# Side-chain requirements for a minibinder against a Rhodobacterales thioesterase domain

A site built mostly from loops poses an awkward chemical problem: a binder must accommodate charged side chains, rings and exposed backbone within one small area. Such a site, on a thioesterase domain-containing protein from Rhodobacterales, was the target of a 93-residue helical minibinder.

Target sequence: MTGPVLKDETGAQRLLGYMLDLSDPAQGTVTLTVLPEHTNRTGRLHGGIVAALLDSAMGGAASLAWDDGGHYPVVTISMTVNYIASGAEGEHLTATGHVTGGGRKIKFCDGRLEAKGGRLIATATGTFKSVAPR

Starting binder: SDEGLPPETVRRNKRLQRVMAPLLEARLAALEAEVDPDADNPEVAALELLIWAAYTYVDGEMSFAYLQKIVAASPRASRIYEEVKREAERLMQ

Predicted starting complex, target first:
Amino acid sequence: MTGPVLKDETGAQRLLGYMLDLSDPAQGTVTLTVLPEHTNRTGRLHGGIVAALLDSAMGGAASLAWDDGGHYPVVTISMTVNYIASGAEGEHLTATGHVTGGGRKIKFCDGRLEAKGGRLIATATGTFKSVAPR
Amino acid sequence: SDEGLPPETVRRNKRLQRVMAPLLEARLAALEAEVDPDADNPEVAALELLIWAAYTYVDGEMSFAYLQKIVAASPRASRIYEEVKREAERLMQ
């Protein structure tokens, strides 16, 4: 079973315009086309937007590790982002997240944000917690 | 959004989830008594997902359309949901 492509599921997704794709069970994938609203006045992608894309990609991967439908509720406990290069208006970006470890209640993930051709914009690591009813 | 649904439909949808939630919780409790607490268990995760979805919908923090999408995305969750829904509907008669 492949996970769904999720767009406009949350206020943040609607506001930012990114798409979450969980169809590959091994990873979370987030795509964004950089718009002026995502940039500062010089056209450089805002670091907060970079973090949001990586958070969603890693959180999506964590969710998939608990439920193959990709809707298992998770919350970010911590995330570290390494900013490598700038994104620019008009670029098509892809963030990918993978589970690297954890257990029943906690998943550790890594993430990468790339532009076309694999140009690396940022990397991240994150810790995600189940918020299921216990 | 539930904005396009008649108010009576919204009330009925919420009542269904309020009846289903304790039934799902009972299934989870019974299963947890029998499984390894340290190992991933897909059945436990599906029950947790459905319980969370039921309460999130009842609390107004999720649309009914999104709840149905959650259920449809997972065959395990869908099977459990339909079983518990039938039980809940019998109780609501």

All structures and outcomes were computed, and none was checked by experiment.

In the starting model, binder E32, D40 and K69 formed salt bridges with target R104, K107 and E9, respectively. Binder helix 2 lay across target Y72, P73 and P133, while helix 3 met target G69 and H71. Each step changed the binder alone and was compared with the parent, the best design up to that point.

## 1. A39Q/W52M

The predicted interaction between the target and the A39Q/W52M variant suffered, and the parent was kept. Loop residue A39 had only grazed target R104, whereas W52 in helix 2 had rested on target P73. The variant could not be placed reliably. Aromatic rings stack well against proline, so losing the indole may have mattered, although it was not tested alone.

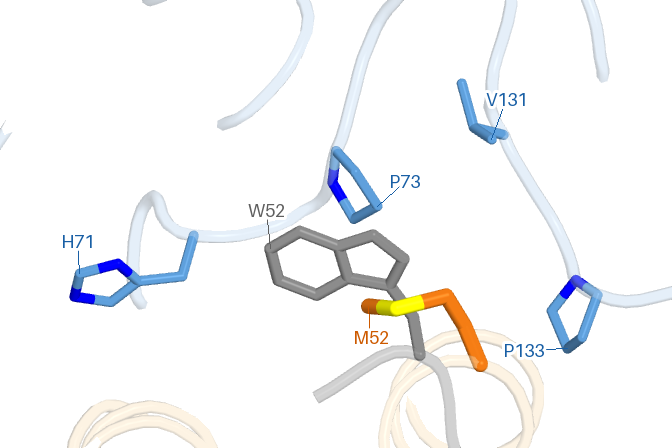
W52M near target H71, P73, V131 and P133, with the old side chain gray, the new one orange and target residues blue. In every panel, a dashed line is a polar contact in that particular model; the discussion ignores those that don't recur across predictions.

## 2. P37E/A72S/P75K

P37E/A72S/P75K was a large gain for predicted binding and became the parent. Loop residue 37 kept its backbone hydrogen bond to target R104, and position 72 in helix 3 still had no stable contact. In helix 4, K75 lay against target M1, which proline had not engaged. Lysine's long aliphatic stem suits methionine, and the added glutamate may have complemented the basic target loop, but their contributions could not be separated.

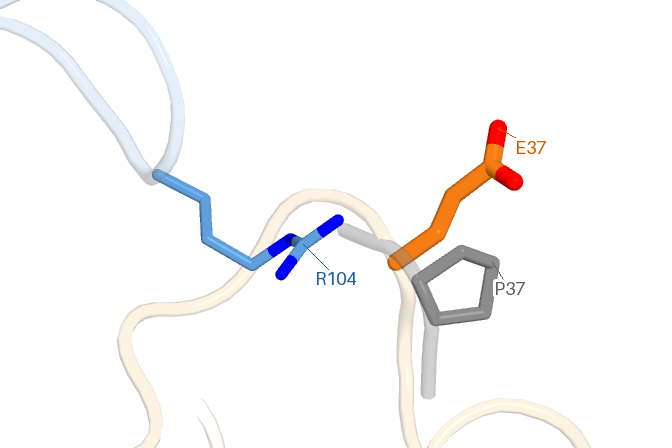
P37E beside target R104.

## 3. K14R/D38E/A45S

In the K14R/D38E/A45S variant, modelled recognition of the target was better, and all three changes were carried forward. Position 14 in helix 1 stayed off the interface. Loop residue 38 progressed from a glancing contact to a backbone-to-backbone hydrogen bond with target R104. In helix 2, S45 kept alanine's contact with target Y72 and added a hydrogen bond to the backbone of target W66, while binder L49 settled against target D67. The new hydrogen bonds plausibly helped secure these edges of the site.

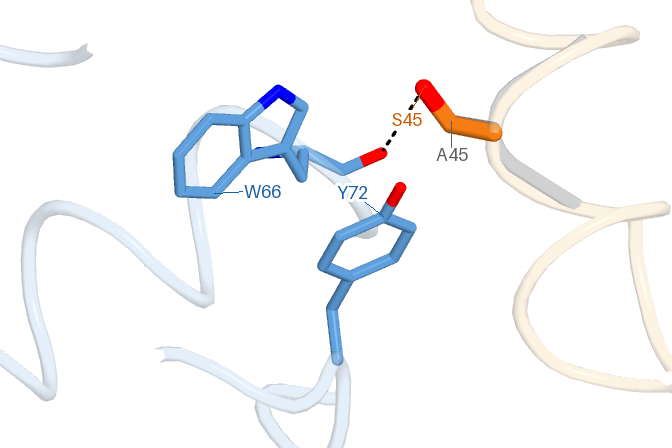
A45S with target W66 and Y72.

## 4. L28H/A65E/L91Q

The computed interaction between the target and the L28H/A65E/L91Q variant suffered badly, and no dependable complex emerged. None of these positions, in helices 1, 3 and 4, had held a lasting target contact, so contacts did not explain the result. Polar replacements may have disturbed the binder's own fold.

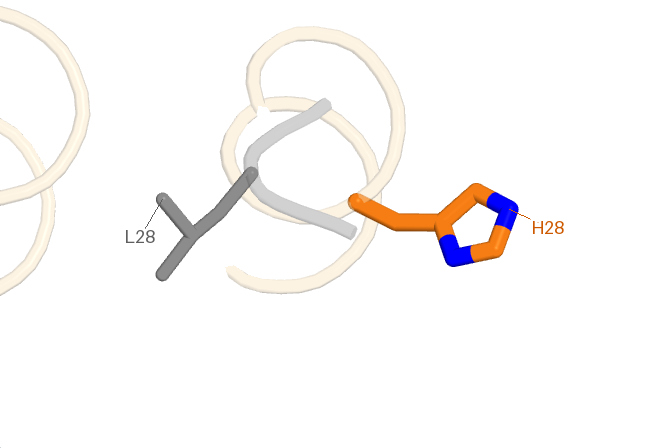
L28H, with the variant overlaid on the parent's pose and no target residue close enough to draw.

## 5. V44A/K69E

V44A/K69E was a gain for predicted binding and gave the next parent. Shortening residue 44 in helix 2 largely removed its contact with target R104. In helix 3, residue 69 gave up its salt bridge with target E9 and lay against target H71, while binder Y66 gained a hydrogen bond to that same E9. Binder E37 and S45 lost their hydrogen bonds to target R104 and W66. The rearrangement around helix 3 may have outweighed these losses; evidently the salt bridge was dispensable.

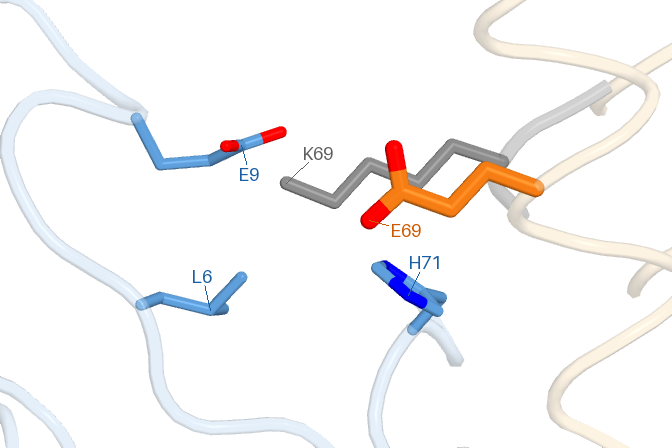
K69E among target L6, E9 and H71.

## 6. A44M/I70V

In the A44M/I70V variant, predicted recognition was much poorer, and the parent stood. A44 had skimmed target R104, and I70 in helix 3 had rested against target H71. With the variant's placement uncertain, either a poor fit of methionine or thinner coverage of the histidine ring could have been responsible.

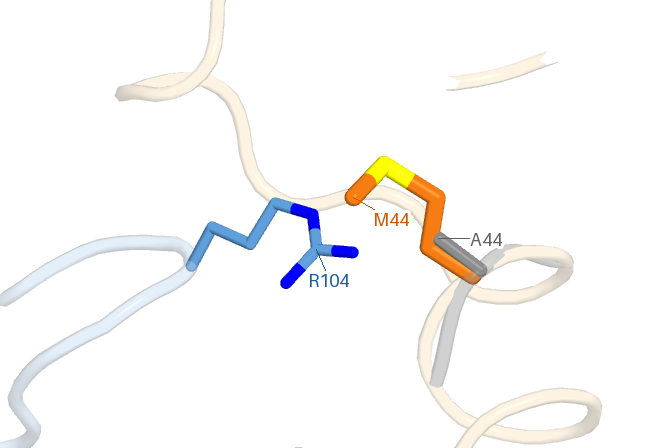
A44M near target R104, overlaid on the parent's pose.

## 7. A46E/L49F/A73V

The modelled interaction with the A46E/L49F/A73V variant suffered severely, leaving no credible pose. In helix 2, A46 had bordered target D67, and L49 had contacted both D67 and Y72. A73 in helix 3 had sat against target G69. Glutamate could repel the aspartate, while the two larger hydrophobic side chains could crowd a close fit.

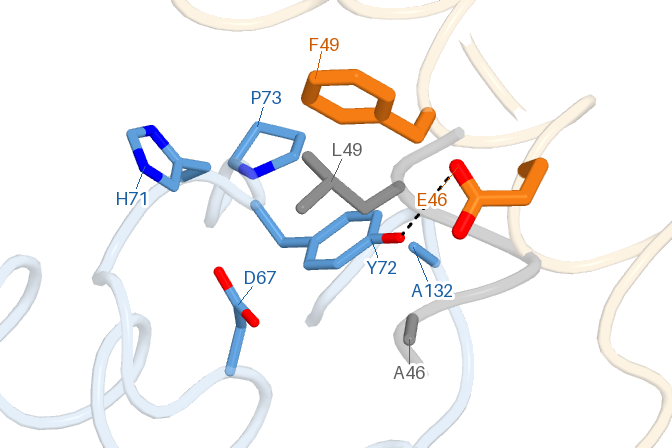
L49F and A46E with target D67, H71, Y72 and P73.

## 8. A39W/L49I/S74H

A39W/L49I/S74H was a large loss for predicted binding, and its arrangement on the target was unresolved. The changes put a bulky ring near target R104, moved the branch point of the side chain contacting target D67 and Y72, and replaced a loop serine that had hydrogen-bonded to D67. A short hydroxyl suits a nearby carboxylate, and histidine may not have matched that geometry.

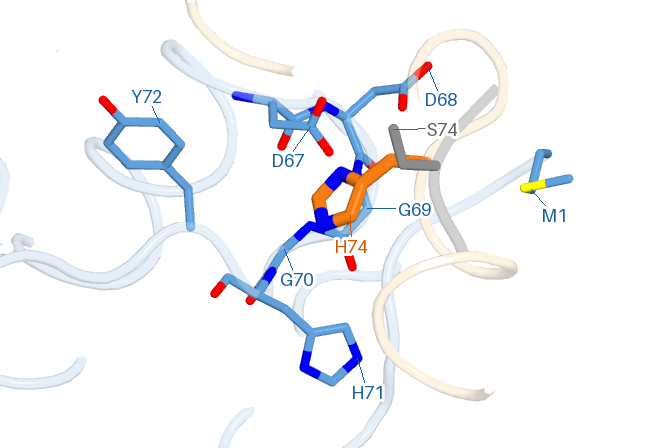
S74H near target M1, D67, D68 and G69, overlaid on the parent's pose.

## 9. E37K/E48F/Y66M

In the E37K/E48F/Y66M variant, computed recognition was far poorer, with no trustworthy binding mode. E48 in helix 2 had hydrogen-bonded to target Y72, leaned on Y72 and A132, and paired with R104. Binder Y66 had hydrogen-bonded to target E9 and H71. Neither replacement could supply those polar interactions, and K37 introduced positive charge near target R104 and K105. Any of these could have contributed.

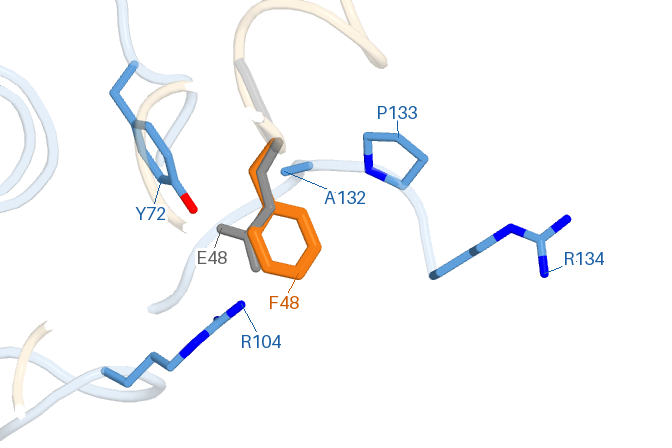
E48F near target Y72, R104, A132 and P133, overlaid on the parent's pose.

## 10. A73S/K75S

The predicted interaction with the A73S/K75S variant suffered greatly. S73 merely brushed target G69 and its surroundings, where alanine had fitted closely, and S75 retained little contact with target M1. Binder S45 also left target Y72, although binder Y55 gained contact with target R134. The serines apparently offered less useful nonpolar surface than the methyl group and lysine stem they replaced.

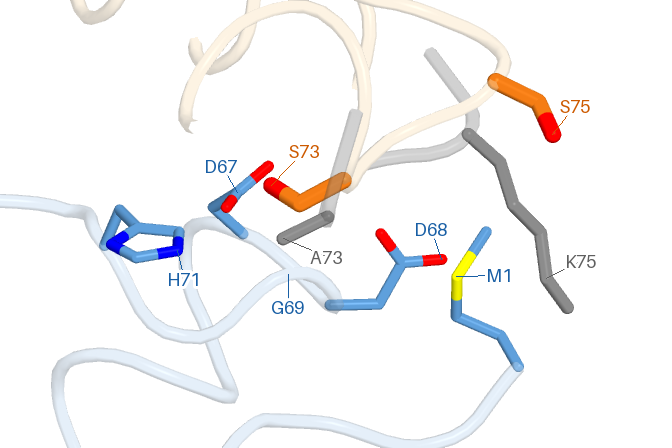
A73S and K75S with target M1, D67, G69 and H71.

## 11. E37A/A39V/A46E

E37A/A39V/A46E was a heavy loss for modelled binding and could not be positioned with confidence. The original residues had made only marginal contacts: E37 with target R104 and K105, A39 with R104, and A46 with D67. Removing an acid near the basic loop and adding one beside an aspartate may both have been unfavorable. A46E had also appeared in step 7, again accompanied by other changes.

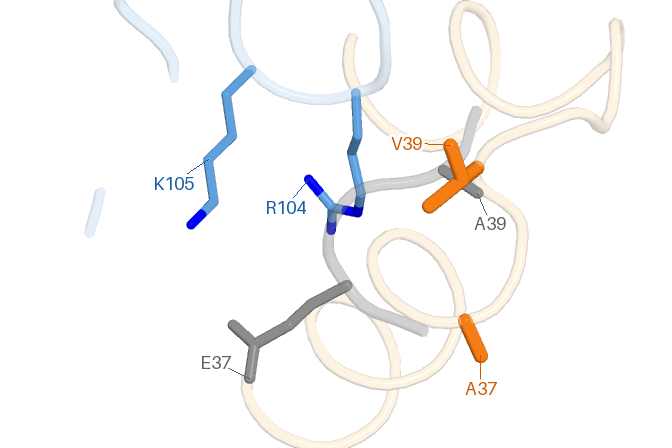
E37A and A39V near target R104 and K105, overlaid on the parent's pose.

## 12. E38D/A44I/L91Q

In the E38D/A44I/L91Q variant, predicted recognition was essentially intact, but the parent was retained. D38 preserved the backbone hydrogen bond with target R104, I44 lay against that arginine, and Q91 remained off the interface. Binder E37 and S45 recovered their earlier hydrogen bonds, while E48 lost its salt bridge with target R104, perhaps balancing the gains. Tolerance of L91Q pointed toward L28H or A65E in step 4, and tolerance of isoleucine argued against bulk alone at position 44 explaining step 6.

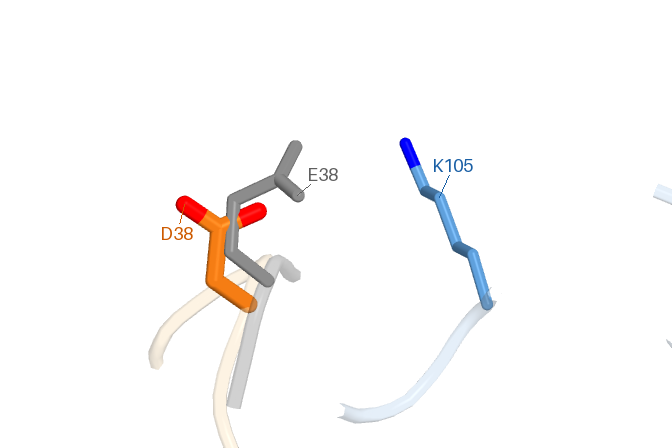
E38D near target K105.

## 13. N41Q/E48L/K75Y

The computed interaction with the N41Q/E48L/K75Y variant suffered sharply, and no reliable pose was found. Loop residue N41 had been peripheral to target R104. Leucine at 48 could not reproduce glutamate's polar bonds to target Y72 and R104, and tyrosine at 75 put a rigid ring where a flexible chain had met target M1. These latter changes seemed the likelier causes.

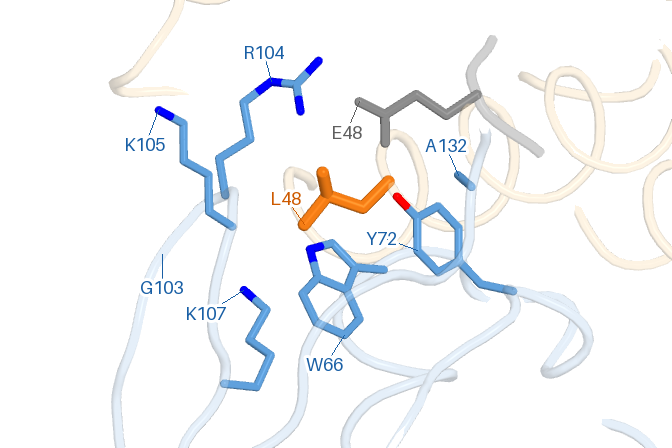
E48L near target Y72, R104, K105 and A132, overlaid on the parent's pose.

## 14. A44K/E48A/K75R

A44K/E48A/K75R was a major loss for predicted binding. K44 placed a positive charge close to target R104, while A48 lost the salt bridge to that arginine and the hydrogen bond to target Y72. R75 scarcely reached target M1. Binder E37 regained its backbone hydrogen bond to target R104, but E38 lost its own, and S45 separated from target Y72. Exchanging attraction for repulsion near the arginine probably contributed.

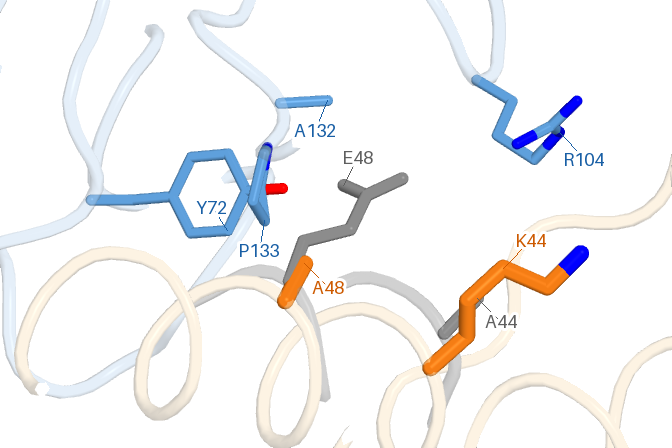
E48A and A44K with target Y72, R104, A132 and P133.

## 15. L28G/E37Q/I51V

In the L28G/E37Q/I51V variant, modelled recognition was much poorer and the pose indeterminate. L28 and E37 had only fringed the basic target loop, whereas I51 in helix 2 had rested on target P133. Glycine could have destabilized helix 1, glutamine removed a complementary charge, and valine offered the proline less surface.

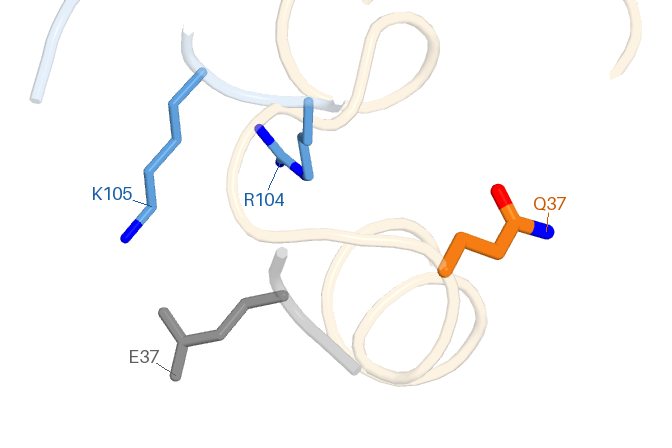
E37Q near target R104 and K105, overlaid on the parent's pose.

## 16. E48D/L49E/K75P

The predicted interaction with the E48D/L49E/K75P variant suffered heavily, with no convincing complex. Aspartate kept the charge at 48 but may have been too short to span target Y72 and R104. E49 replaced a hydrophobic contact with an acid beside target D67, and P75 restored the residue that had originally failed to engage target M1.

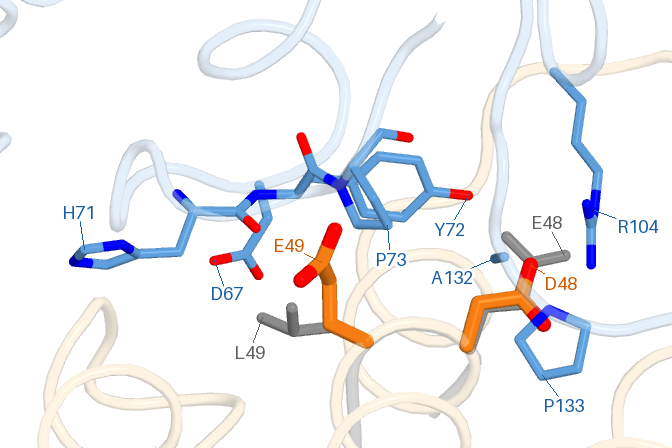
E48D and L49E near target D67, Y72 and R104, overlaid on the parent's pose.

## 17. E38D/S72N/K75S

E38D/S72N/K75S was a large loss for computed binding. D38 kept the backbone hydrogen bond with target R104, but N72 lost serine's faint contact with target M1, and S75 hardly met that methionine. Binder E48 gained a salt bridge with target K105, while S45 left target Y72. Because E38D had been tolerated in step 12 and K75S recurred from step 10, shortening the lysine was the leading suspect, though never isolated.

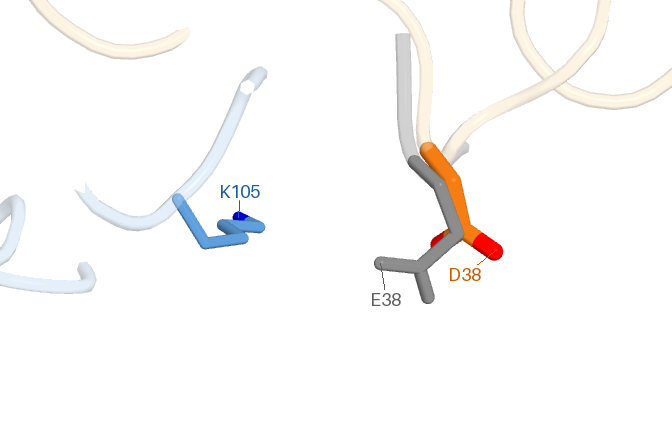
E38D beside target K105.

## What the predictions favor

The best design came from step 5 and combined K14R/P37E/D38E/V44A/A45S/K69E/A72S/P75K. Its modelled interface was confident, and its predicted binding far exceeded that of the starting binder.

Final binder: SDEGLPPETVRRNRRLQRVMAPLLEARLAALEAEVDEEADNPEASALELLIWAAYTYVDGEMSFAYLQEIVSASKRASRIYEEVKREAERLMQ

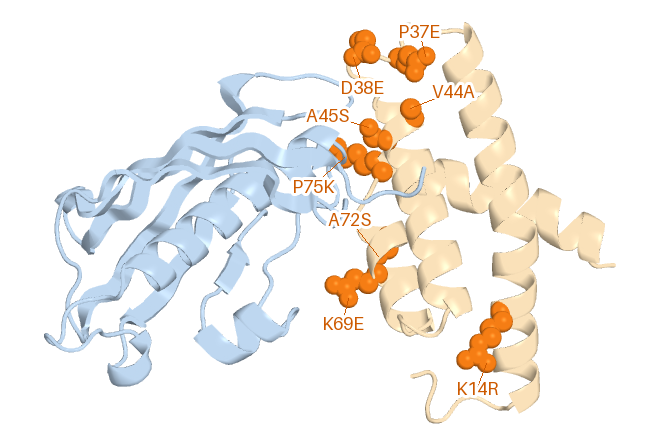
The final complex, with the target pale blue, the binder pale orange and side chains that differ from the start shown as orange spheres.

Because changes always came in groups, these preferences remained inferences. Toward the target's basic loop, the predictions favored acids: binder E32 and E48 for target R104, and D40 for K107, supported by the backbone hydrogen bond from binder residue 38. E48 also bonded to target Y72, and every variant replacing it fared much worse.

The target's rings were best matched by close side-chain packing: binder S45 and L49 on Y72, W52 on P73, I51 on P133, and Y66, E69 and I70 on H71. Binder Y66 and S74 supplied hydroxyls for target E9 and D67. A small A73 suited target G69, and the long, flexible K75 suited target M1.

The predictions argued against positive charge near target R104, acids at binder 46 or 49 beside target D67, trimming the hydrophobic contacts, and replacing K75. They also cautioned against treating helix residues such as binder L28 as free to change merely because they had little contact with the target.